A glutamate on a beta strand lay at the heart of this site, flanked by hydrophobic side chains and by backbone groups available for hydrogen bonding. It belonged to a circadian clock KaiB family protein from an Actinomycetota bacterium, possibly a single domain of it, and the binder was an antibody Fv. All the structures and binding effects here came from calculation, with no experimental measurement.

Target sequence: MNVGDEMATYSYRIYVVANRPSSRAALDNLRALCEASVPGDYELEVVDVLHQPDRAEVARIMVTPTVVKLAPLPRRRVIGDLSDRRLAAIALDLFGHEDEATRGGMR

Starting Fv: VH: QVQLVQSGAEVKKPGASVKVSCKASGYTIEYSSIHWVRQAPGQGLEWIGKIFPGTGSTHFNQKFEDRATLTVDRSTSTVYMELSSLRSEDTAVYYCAKQGNGAIGYWGQGTTVTVSS VL: DIQMTQSPSSLSASVGDRVTITCRTSGNINNNLAWYQQKPGKAPKLLIYNAAMLADAVPSRFSGSGSGTDYTLTISSLQPEDFATYYCQHLGRRSTTFGGGTKVEIK

Structure prediction before any mutation:
Amino acid sequence: MNVGDEMATYSYRIYVVANRPSSRAALDNLRALCEASVPGDYELEVVDVLHQPDRAEVARIMVTPTVVKLAPLPRRRVIGDLSDRRLAAIALDLFGHEDEATRGGMR
Amino acid sequence: QVQLVQSGAEVKKPGASVKVSCKASGYTIEYSSIHWVRQAPGQGLEWIGKIFPGTGSTHFNQKFEDRATLTVDRSTSTVYMELSSLRSEDTAVYYCAKQGNGAIGYWGQGTTVTVSS
Amino acid sequence: DIQMTQSPSSLSASVGDRVTITCRTSGNINNNLAWYQQKPGKAPKLLIYNAAMLADAVPSRFSGSGSGTDYTLTISSLQPEDFATYYCQHLGRRSTTFGGGTKVEIK
């Protein structure tokens, strides 16, 4: 039986233009989602696309803010400020501790 | 630019302790783990442990759990590794390294610790 | 703890050769595996993460493959600068393990 000790840390990267309200909102929302779902077991990297345009180009980032889940697999990508936290949690695989498999229909 | 700068080389006698610092810059230290890894002369990489500076949470290789301590000073963005009850087998280069991209992507320059009588 | 068995421990090869290094794990690590290159006197450098994802600025001659308990690093055409020691590594949530290393010597 698999135990949680072997699971990877959740790794996210957020591409932003610094000092924009939508960028701050996205980062704040991402931090809140991680703290609610995987406190102490996540990492965040912020990439300012104006300071590091090559990194955004390689990742094919067309719109900011954009959030990418880098680990564990599968990779996920979400555009926007993550204001709908429930939808963002599902899209970024941060919903799992509240939902047991198929039991979520009664909630 | 992510940068990890470690304190300088140390020479210690058996039974002493050593405390190595790792100053981080170029990112927000609270949201990424810092790992400590050592390498004895001619040997492979050996994981010591990690700290998540946002909460101070630590995890250790069982081999080092009784002798290693990891701490953080968030105001200076500096992580510390202390190894006690040193012996000659602890002679190694000690690295701090930042977790990122689902791996350990950014490494300090290393700190040589020599334990000899 | 996950055991990591890396093979071979050393090899000699000529410029232009295809080089394959393997890493076997004692349990399924779900592609949470990285490969590193280390030259004498230097810190390790990340090559591959998530088993197959090429890290930034790493030449395309490096590739990773595998799943479950069996993973491979391939150098498609060995170059003089590829003389180094290579390590696989499992990055778990609470612990991490390095393979024993493979020294690649250029003839």

Numbering ran sequentially along each chain, without an antibody numbering scheme. At the start, the heavy chain covered the target strand carrying that glutamate, E43, while the light chain met the target's N-terminal segment and the region around L70 and L73. Each step was built on and compared with the reference, meaning the best design up to that point.

Step 1 combined heavy-chain Y to K at position 31, heavy-chain G to Y at position 100 and light-chain L to S at position 91, and predicted affinity decreased. Y31 in CDR-H1 had hydrogen-bonded to target R31, packed against R31 and L44, and paired its backbone with L44. The other two residues had only grazed the target. The variant could not be placed reliably, so blame could not be assigned, although a lysine beside an arginine was a plausible liability.

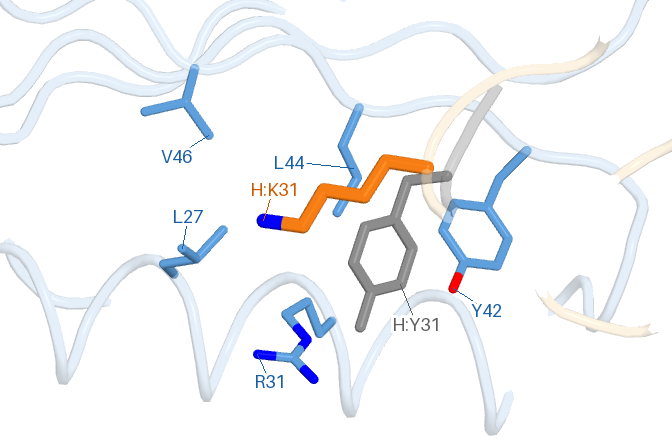
Heavy-chain Y to K at position 31, overlaid on the earlier pose near target L27, R31 and L44, with the old side chain gray, the new one orange and target residues blue. Throughout, dashed lines are the polar contacts of just the one model drawn; the discussion ignores those that don't recur across predictions.

Step 2 made heavy-chain G to T at position 102, light-chain N to R at position 50 and light-chain R to P at position 93. It underperformed badly in silico. N50 in CDR-L2 had hydrogen-bonded to the backbone of target L70 and rested on L73, while R93 in CDR-L3 had paired its backbone with target M7 and packed on M7 and D41. No dependable complex emerged. Proline lacks a backbone NH and might have broken that pairing, but the other mutations could also have contributed.

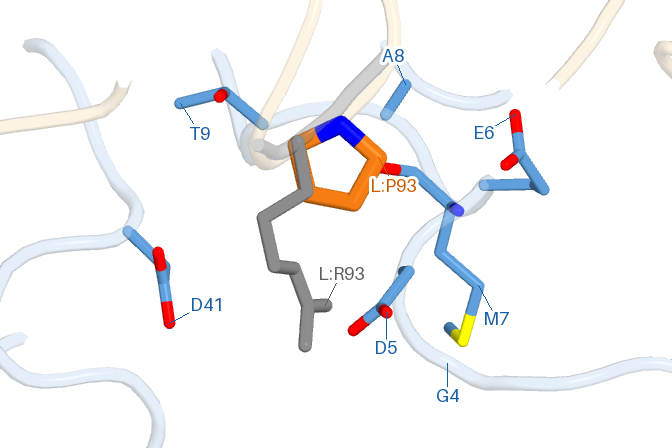
Light-chain R to P at position 93, overlaid on the earlier pose beside target M7, A8 and D41.

In step 3, heavy-chain Y to F at position 31 and N to M at position 101 left predicted affinity essentially unchanged. F31 gave up the hydrogen bond to target R31 but kept the backbone pairing and extended its packing to L27 and V46. In CDR-H3, M101 lost the asparagine's hydrogen bond to target R13 and its contact with L70, and bonded to E43 through its backbone. Either the lost bonds mattered little or the new contacts offset them. The reference stayed.

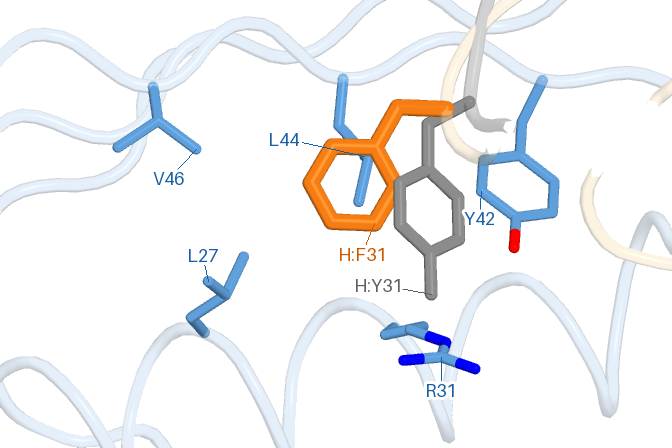
Heavy-chain Y to F at position 31 among target L27, R31, L44 and V46.

Step 4 tried heavy-chain Y to L at position 31 alone, and predicted affinity increased. Leucine retained the packing on target R31 and L44 and the backbone bond to L44, without the hydrogen bond to R31. Heavy-chain S32 now packed on target E43, and light-chain R94 gained a salt bridge to D41. A compact aliphatic group probably suited this patch of leucine and arginine stalk, letting the loop settle against the strand. This became the reference.

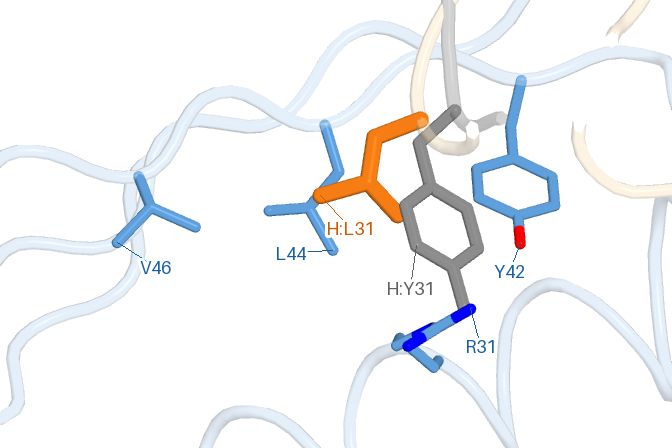
Heavy-chain Y to L at position 31 next to target R31, Y42, L44 and V46.

Step 5 brought heavy-chain F to L at position 52, light-chain G to H at position 27 and light-chain S to Y at position 95, and predicted affinity decreased sharply. Only F52, in CDR-H2, had made steady contact, lying on target G40 and Y42. A flat ring covers an exposed glycine well, so its loss was a reasonable suspect. However, the variant's binding mode was unresolved, and the light-chain mutations might have distorted their own loops.

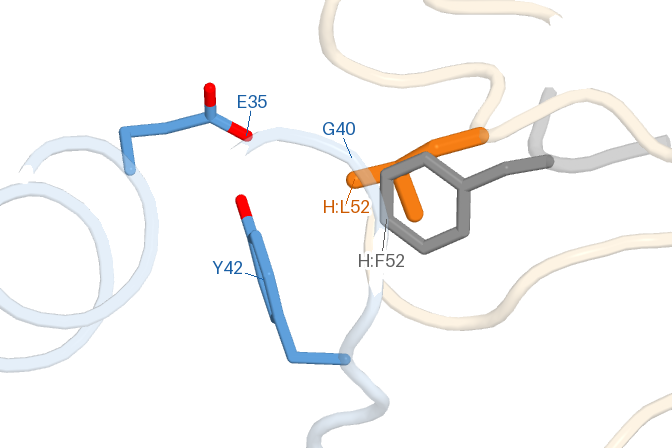
Heavy-chain F to L at position 52 near target E35, G40 and Y42.

With heavy-chain E to S at position 30 and light-chain G to E at position 92, step 6 performed about as well as the reference in silico. Position 30 only brushed target R31 in either form, and E92 added a glancing contact with V3 to those with M7 and T9. The pose shifted: light-chain R93 gained a hydrogen bond to the target A8 backbone, while light-chain N32 left A8 and R94 lost its salt bridge to D41. These exchanges apparently balanced, and neither mutation was kept.

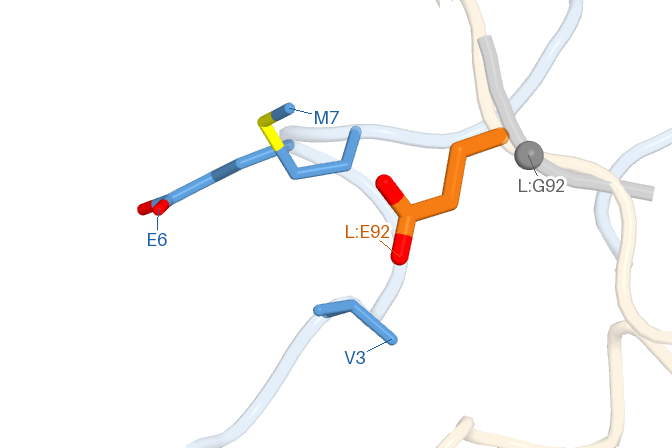
Light-chain G to E at position 92 beside target V3, E6 and M7.

Step 7 introduced heavy-chain S to R at position 32, light-chain N to H at position 28 and light-chain N to M at position 32. The variant underperformed by a wide margin in silico. Heavy-chain S32 had sat against target E43, light-chain N32 against A8, and N28 loosely near E6. Arginine beside glutamate looks attractive by charge, but there may have been no room for it. With no trustworthy pose, that remained a guess.

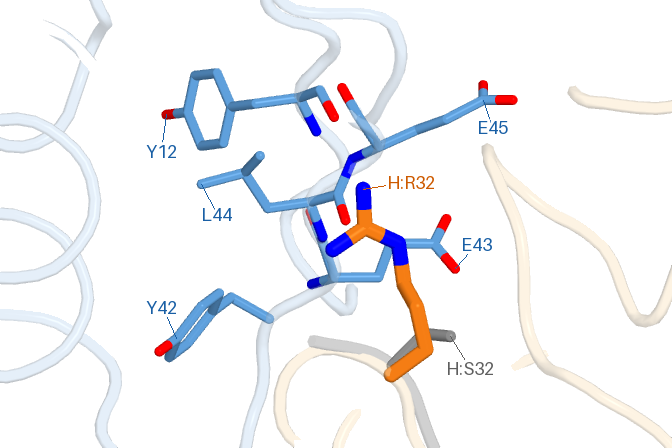
Heavy-chain S to R at position 32, overlaid on the earlier pose along target Y42, E43, L44 and E45.

Step 8, heavy-chain S to K at position 57 with N to G at position 101, outperformed the reference in silico. S57 in CDR-H2 had made no lasting contact, whereas lysine reached a target loop, forming a salt bridge with D41, hydrogen-bonding to the P39 backbone and packing on G40. G101 exchanged bonds to target R13 and E43 for a backbone bond to E45. Heavy-chain Y106 picked up target E45 and R55, and light-chain Y49 packed on L70, although light-chain R94 lost its bridge to D41. The lysine's charge and reach offered a likely explanation, but glycine's flexibility could also have helped. Both were carried forward.

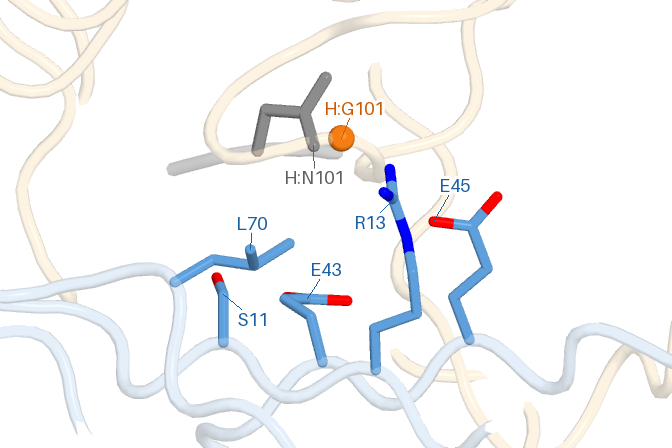
Heavy-chain N to G at position 101 near target R13, E43, E45 and L70.

Light-chain R to W at position 93 was the only mutation in step 9, and it caused a large decrease in predicted affinity. Tryptophan kept the backbone pairing with target M7 and the packing on M7 and D41, and even added contact with V3 and a hydrogen bond to D41. Elsewhere, heavy-chain Q99 bonded to target T9, while heavy-chain Y106 lost E45 and R55. The local contacts did not explain the drop. Possibly this acidic region, with D5, E6 and D41, preferred a flexible positive side chain.

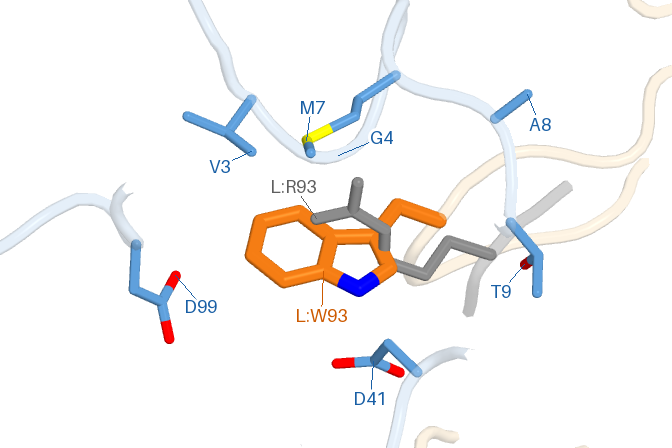
Light-chain R to W at position 93 among target V3, M7, A8 and D41.

Step 10 combined heavy-chain Q to L at position 99, heavy-chain I to S at position 104 and light-chain L to F at position 91, and predicted affinity increased. L99 lost the glutamine's packing on target T9 and E43, position 104 stayed clear of the target, and F91 only skimmed A8 and T9. Heavy-chain K57 gained packing on D41. Heavy-chain Y106 again lost E45 and R55, suggesting those contacts were dispensable. The gain was hard to account for by contacts and may have reflected better packing of the CDR3 loops within the Fv. All three mutations entered the reference.

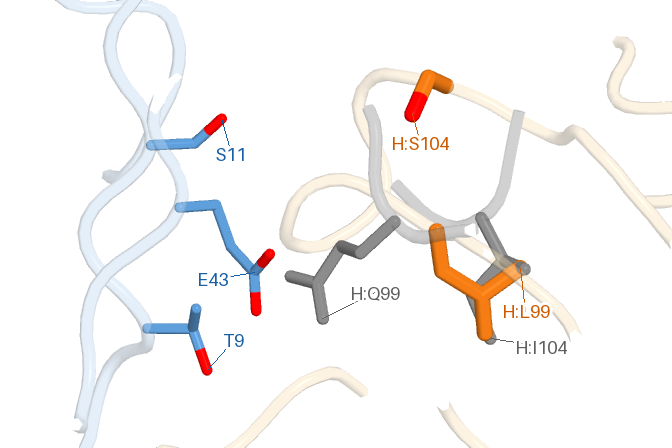
Heavy-chain Q to L at position 99 and I to S at position 104, with target T9, S11 and E43.

In step 11, heavy-chain G to K at position 101 and light-chain Y to Q at position 49 decreased predicted affinity steeply. G101 had lain lightly against target T9, S11, E43 and A71, whereas lysine packed on A71. Framework Q49 lost the tyrosine's faint contact with target R75. Light-chain R93 gained a salt bridge to D41 but lost its bond to the A8 backbone. Position 101 had earlier accepted methionine, so length alone was an unconvincing cause. The added charge or the missing tyrosine ring might have been responsible.

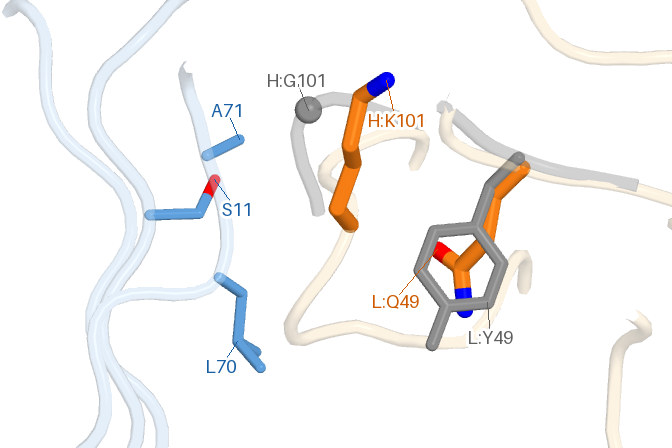
Heavy-chain G to K at position 101 and light-chain Y to Q at position 49, with the old binder overlaid on the new pose near target S11, L70 and A71.

Step 12 made heavy-chain S to T at position 32, heavy-chain A to E at position 103 and light-chain N to H at position 30, and it underperformed heavily in silico. S32 had by then formed a hydrogen bond to target E43, which threonine replaced with packing on E43 and a bond to the L44 backbone. A103 in CDR-H3 had rested on target L70. Glutamate instead packed on R13 and R55 and formed a salt bridge with R55, but came close to the like-charged E45. H30 packed on target M7, and light-chain R93 lost its A8 bond. The new contacts evidently failed to repay the losses.

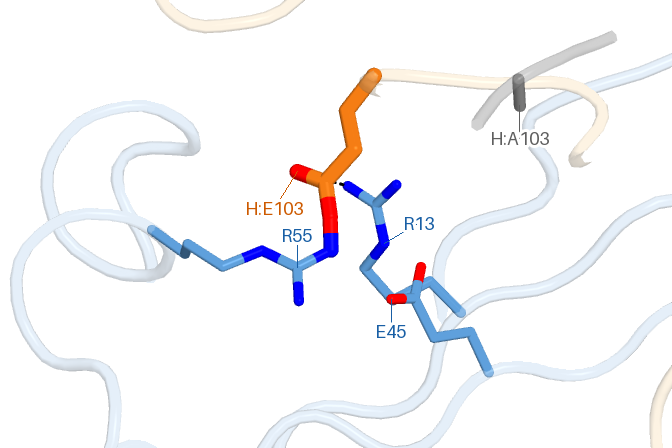
Heavy-chain A to E at position 103, with the old binder overlaid on the new pose near target R13, E45 and R55.

Step 13 joined heavy-chain S to T at position 32 and A to E at position 103 with light-chain M to F at position 53. Predicted affinity again decreased greatly. E103 formed salt bridges with target R13 and R75, and F53 in CDR-L2 packed on R75, which methionine had hardly reached. Yet the bond from heavy-chain position 32 to E43, the packing of position 103 on L70 and the bond from light-chain R93 to A8 were all missing, which pointed toward the shared heavy-chain mutations.

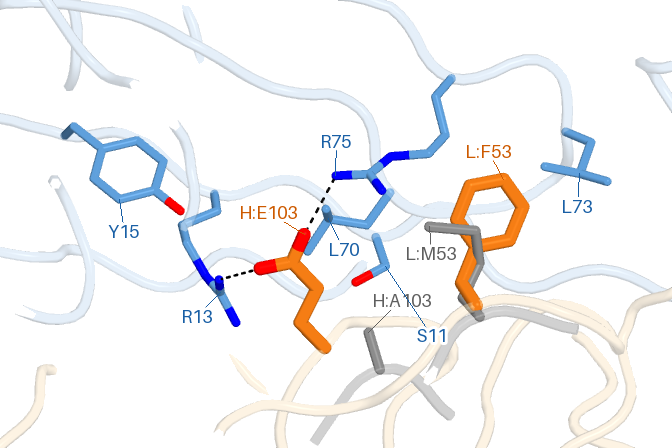
Heavy-chain A to E at position 103 and light-chain M to F at position 53 near target R13, L70, L73 and R75.

Step 14 isolated heavy-chain A to E at position 103, which underperformed in silico. The glutamate lost alanine's contact with target L70 and sat near E45 without a salt bridge. Light-chain N32 gained packing on A8 as R93 lost its bond there. Placing a charge where a methyl group had met leucine was probably costly.

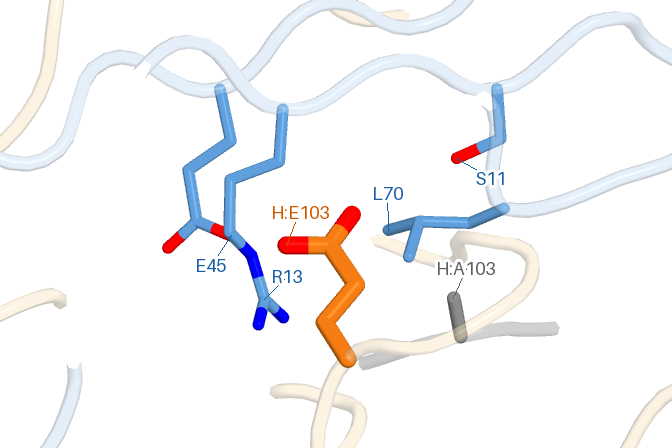
Heavy-chain A to E at position 103 among target S11, R13, E45 and L70.

In step 15, heavy-chain T to N at position 55, heavy-chain A to E at position 103 and light-chain N to A at position 32 held predicted affinity roughly level. E103 bridged to target R13 and R55, light-chain A32 packed on A8, and N55 remained peripheral near P39 and G40. Heavy-chain G101 bonded to target S11 and light-chain H90 to the E6 backbone, while light-chain R93 lost its A8 bond and D41 packing. One or both accompanying mutations apparently offset the glutamate's cost, but the reference was retained.

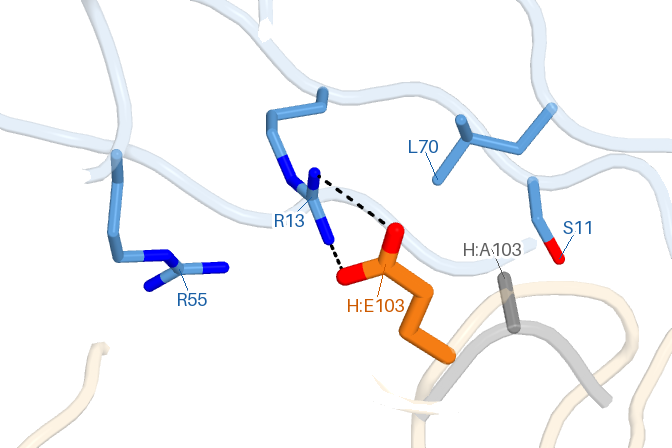
Heavy-chain A to E at position 103 with target S11, R13, R55 and L70.

Step 16 paired heavy-chain A to E at position 103 with light-chain N to H at position 30, and predicted affinity decreased. E103 traded target L70 for salt bridges to R13 and R75, and H30 merely grazed E6. Heavy-chain K57 lost its packing on D41, and light-chain R93 its A8 bond. The result resembled that of the glutamate alone, whose changing partners suggested it had no well-defined place among these arginines.

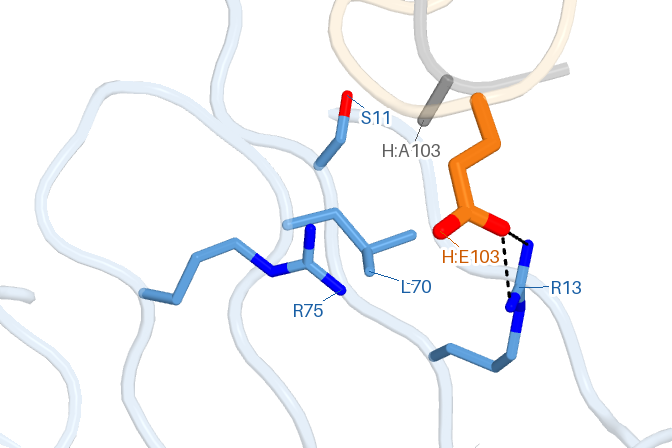
Heavy-chain A to E at position 103 near target S11, R13, L70 and R75.

Step 17, heavy-chain S to T at position 32 plus A to E at position 103, underperformed severely in silico. T32 packed on target E43 without hydrogen-bonding to it, and E103 bridged to R55. The heavy-chain K57 packing on D41 and the light-chain R93 bond to A8 disappeared again. Because the drop exceeded that of E103 alone, threonine carried its own cost in this background, perhaps because its extra methyl turned the hydroxyl away from E43.

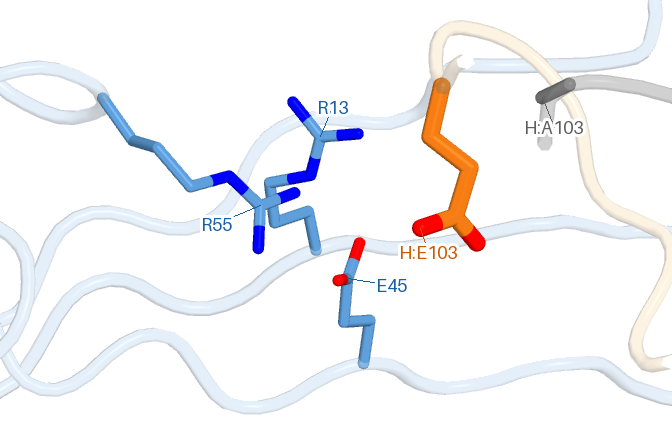
Heavy-chain A to E at position 103, with the old binder overlaid on the new pose beside target R13, E45 and R55.

For step 18, heavy-chain S to T at position 32 and light-chain M to F at position 53 gave a decrease in predicted affinity. F53 packed on target L73 and R75, but T32 once more lacked serine's hydrogen bond to E43. That fitted the earlier evidence against threonine, although the phenylalanine's own effect was never isolated.

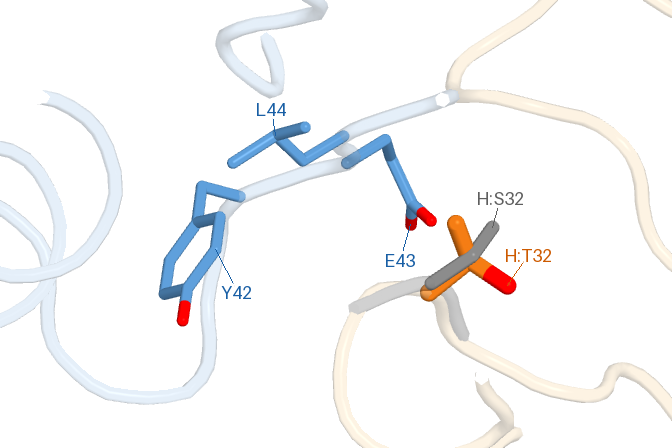
Heavy-chain S to T at position 32 beside target Y42, E43 and L44.

The best design overall was the reference from step 10, carrying heavy-chain L31, K57, L99, G101 and S104 and light-chain F91. It far outperformed the starting Fv in silico, with moderate confidence in the modelled interface.

Final Fv: VH: QVQLVQSGAEVKKPGASVKVSCKASGYTIELSSIHWVRQAPGQGLEWIGKIFPGTGKTHFNQKFEDRATLTVDRSTSTVYMELSSLRSEDTAVYYCAKLGGGASGYWGQGTTVTVSS VL: DIQMTQSPSSLSASVGDRVTITCRTSGNINNNLAWYQQKPGKAPKLLIYNAAMLADAVPSRFSGSGSGTDYTLTISSLQPEDFATYYCQHFGRRSTTFGGGTKVEIK

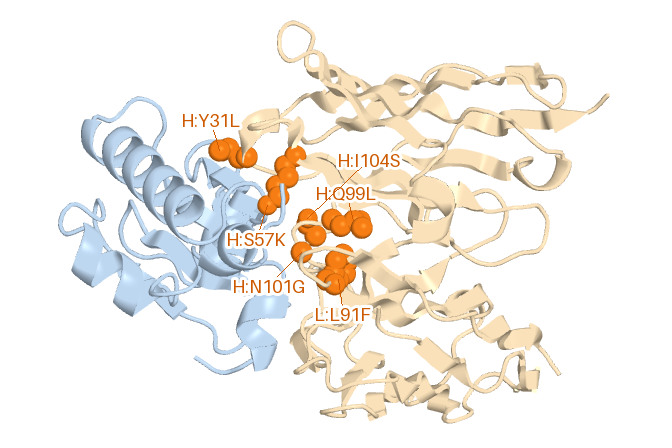
The whole final complex, with the target pale blue, the binder pale orange and side chains that differ from the start as orange spheres.

The predictions favored a heavy chain fitted closely to the target's G40 to L44 stretch. That meant a compact hydrophobic residue at heavy-chain 31 against target R31 and L44, and small hydroxyl side chains at 32 and 33 bonding to E43. Heavy-chain F52 supplied a ring over target G40 and Y42, while K57 and H59 provided positive and polar partners for D41. In CDR-H3, small residues suited the site, with G100 bonding through its backbone to target S11 and A103 resting on L70.

On the light chain, the favored arrangement kept arginine at 93, its backbone paired with target M7, next to G92 bonding to T9. Light-chain N31 and N50 covered target L73, with N50 also bonding to the L70 backbone. The predictions argued against tryptophan at light-chain 93, threonine at heavy-chain 32 and glutamate at heavy-chain 103, even when these made new contacts. Proline at light-chain 93, lysine at heavy-chain 31 or 101, arginine at heavy-chain 32 and loss of the heavy-chain F52 ring were also suspect, though each was tried only alongside other mutations.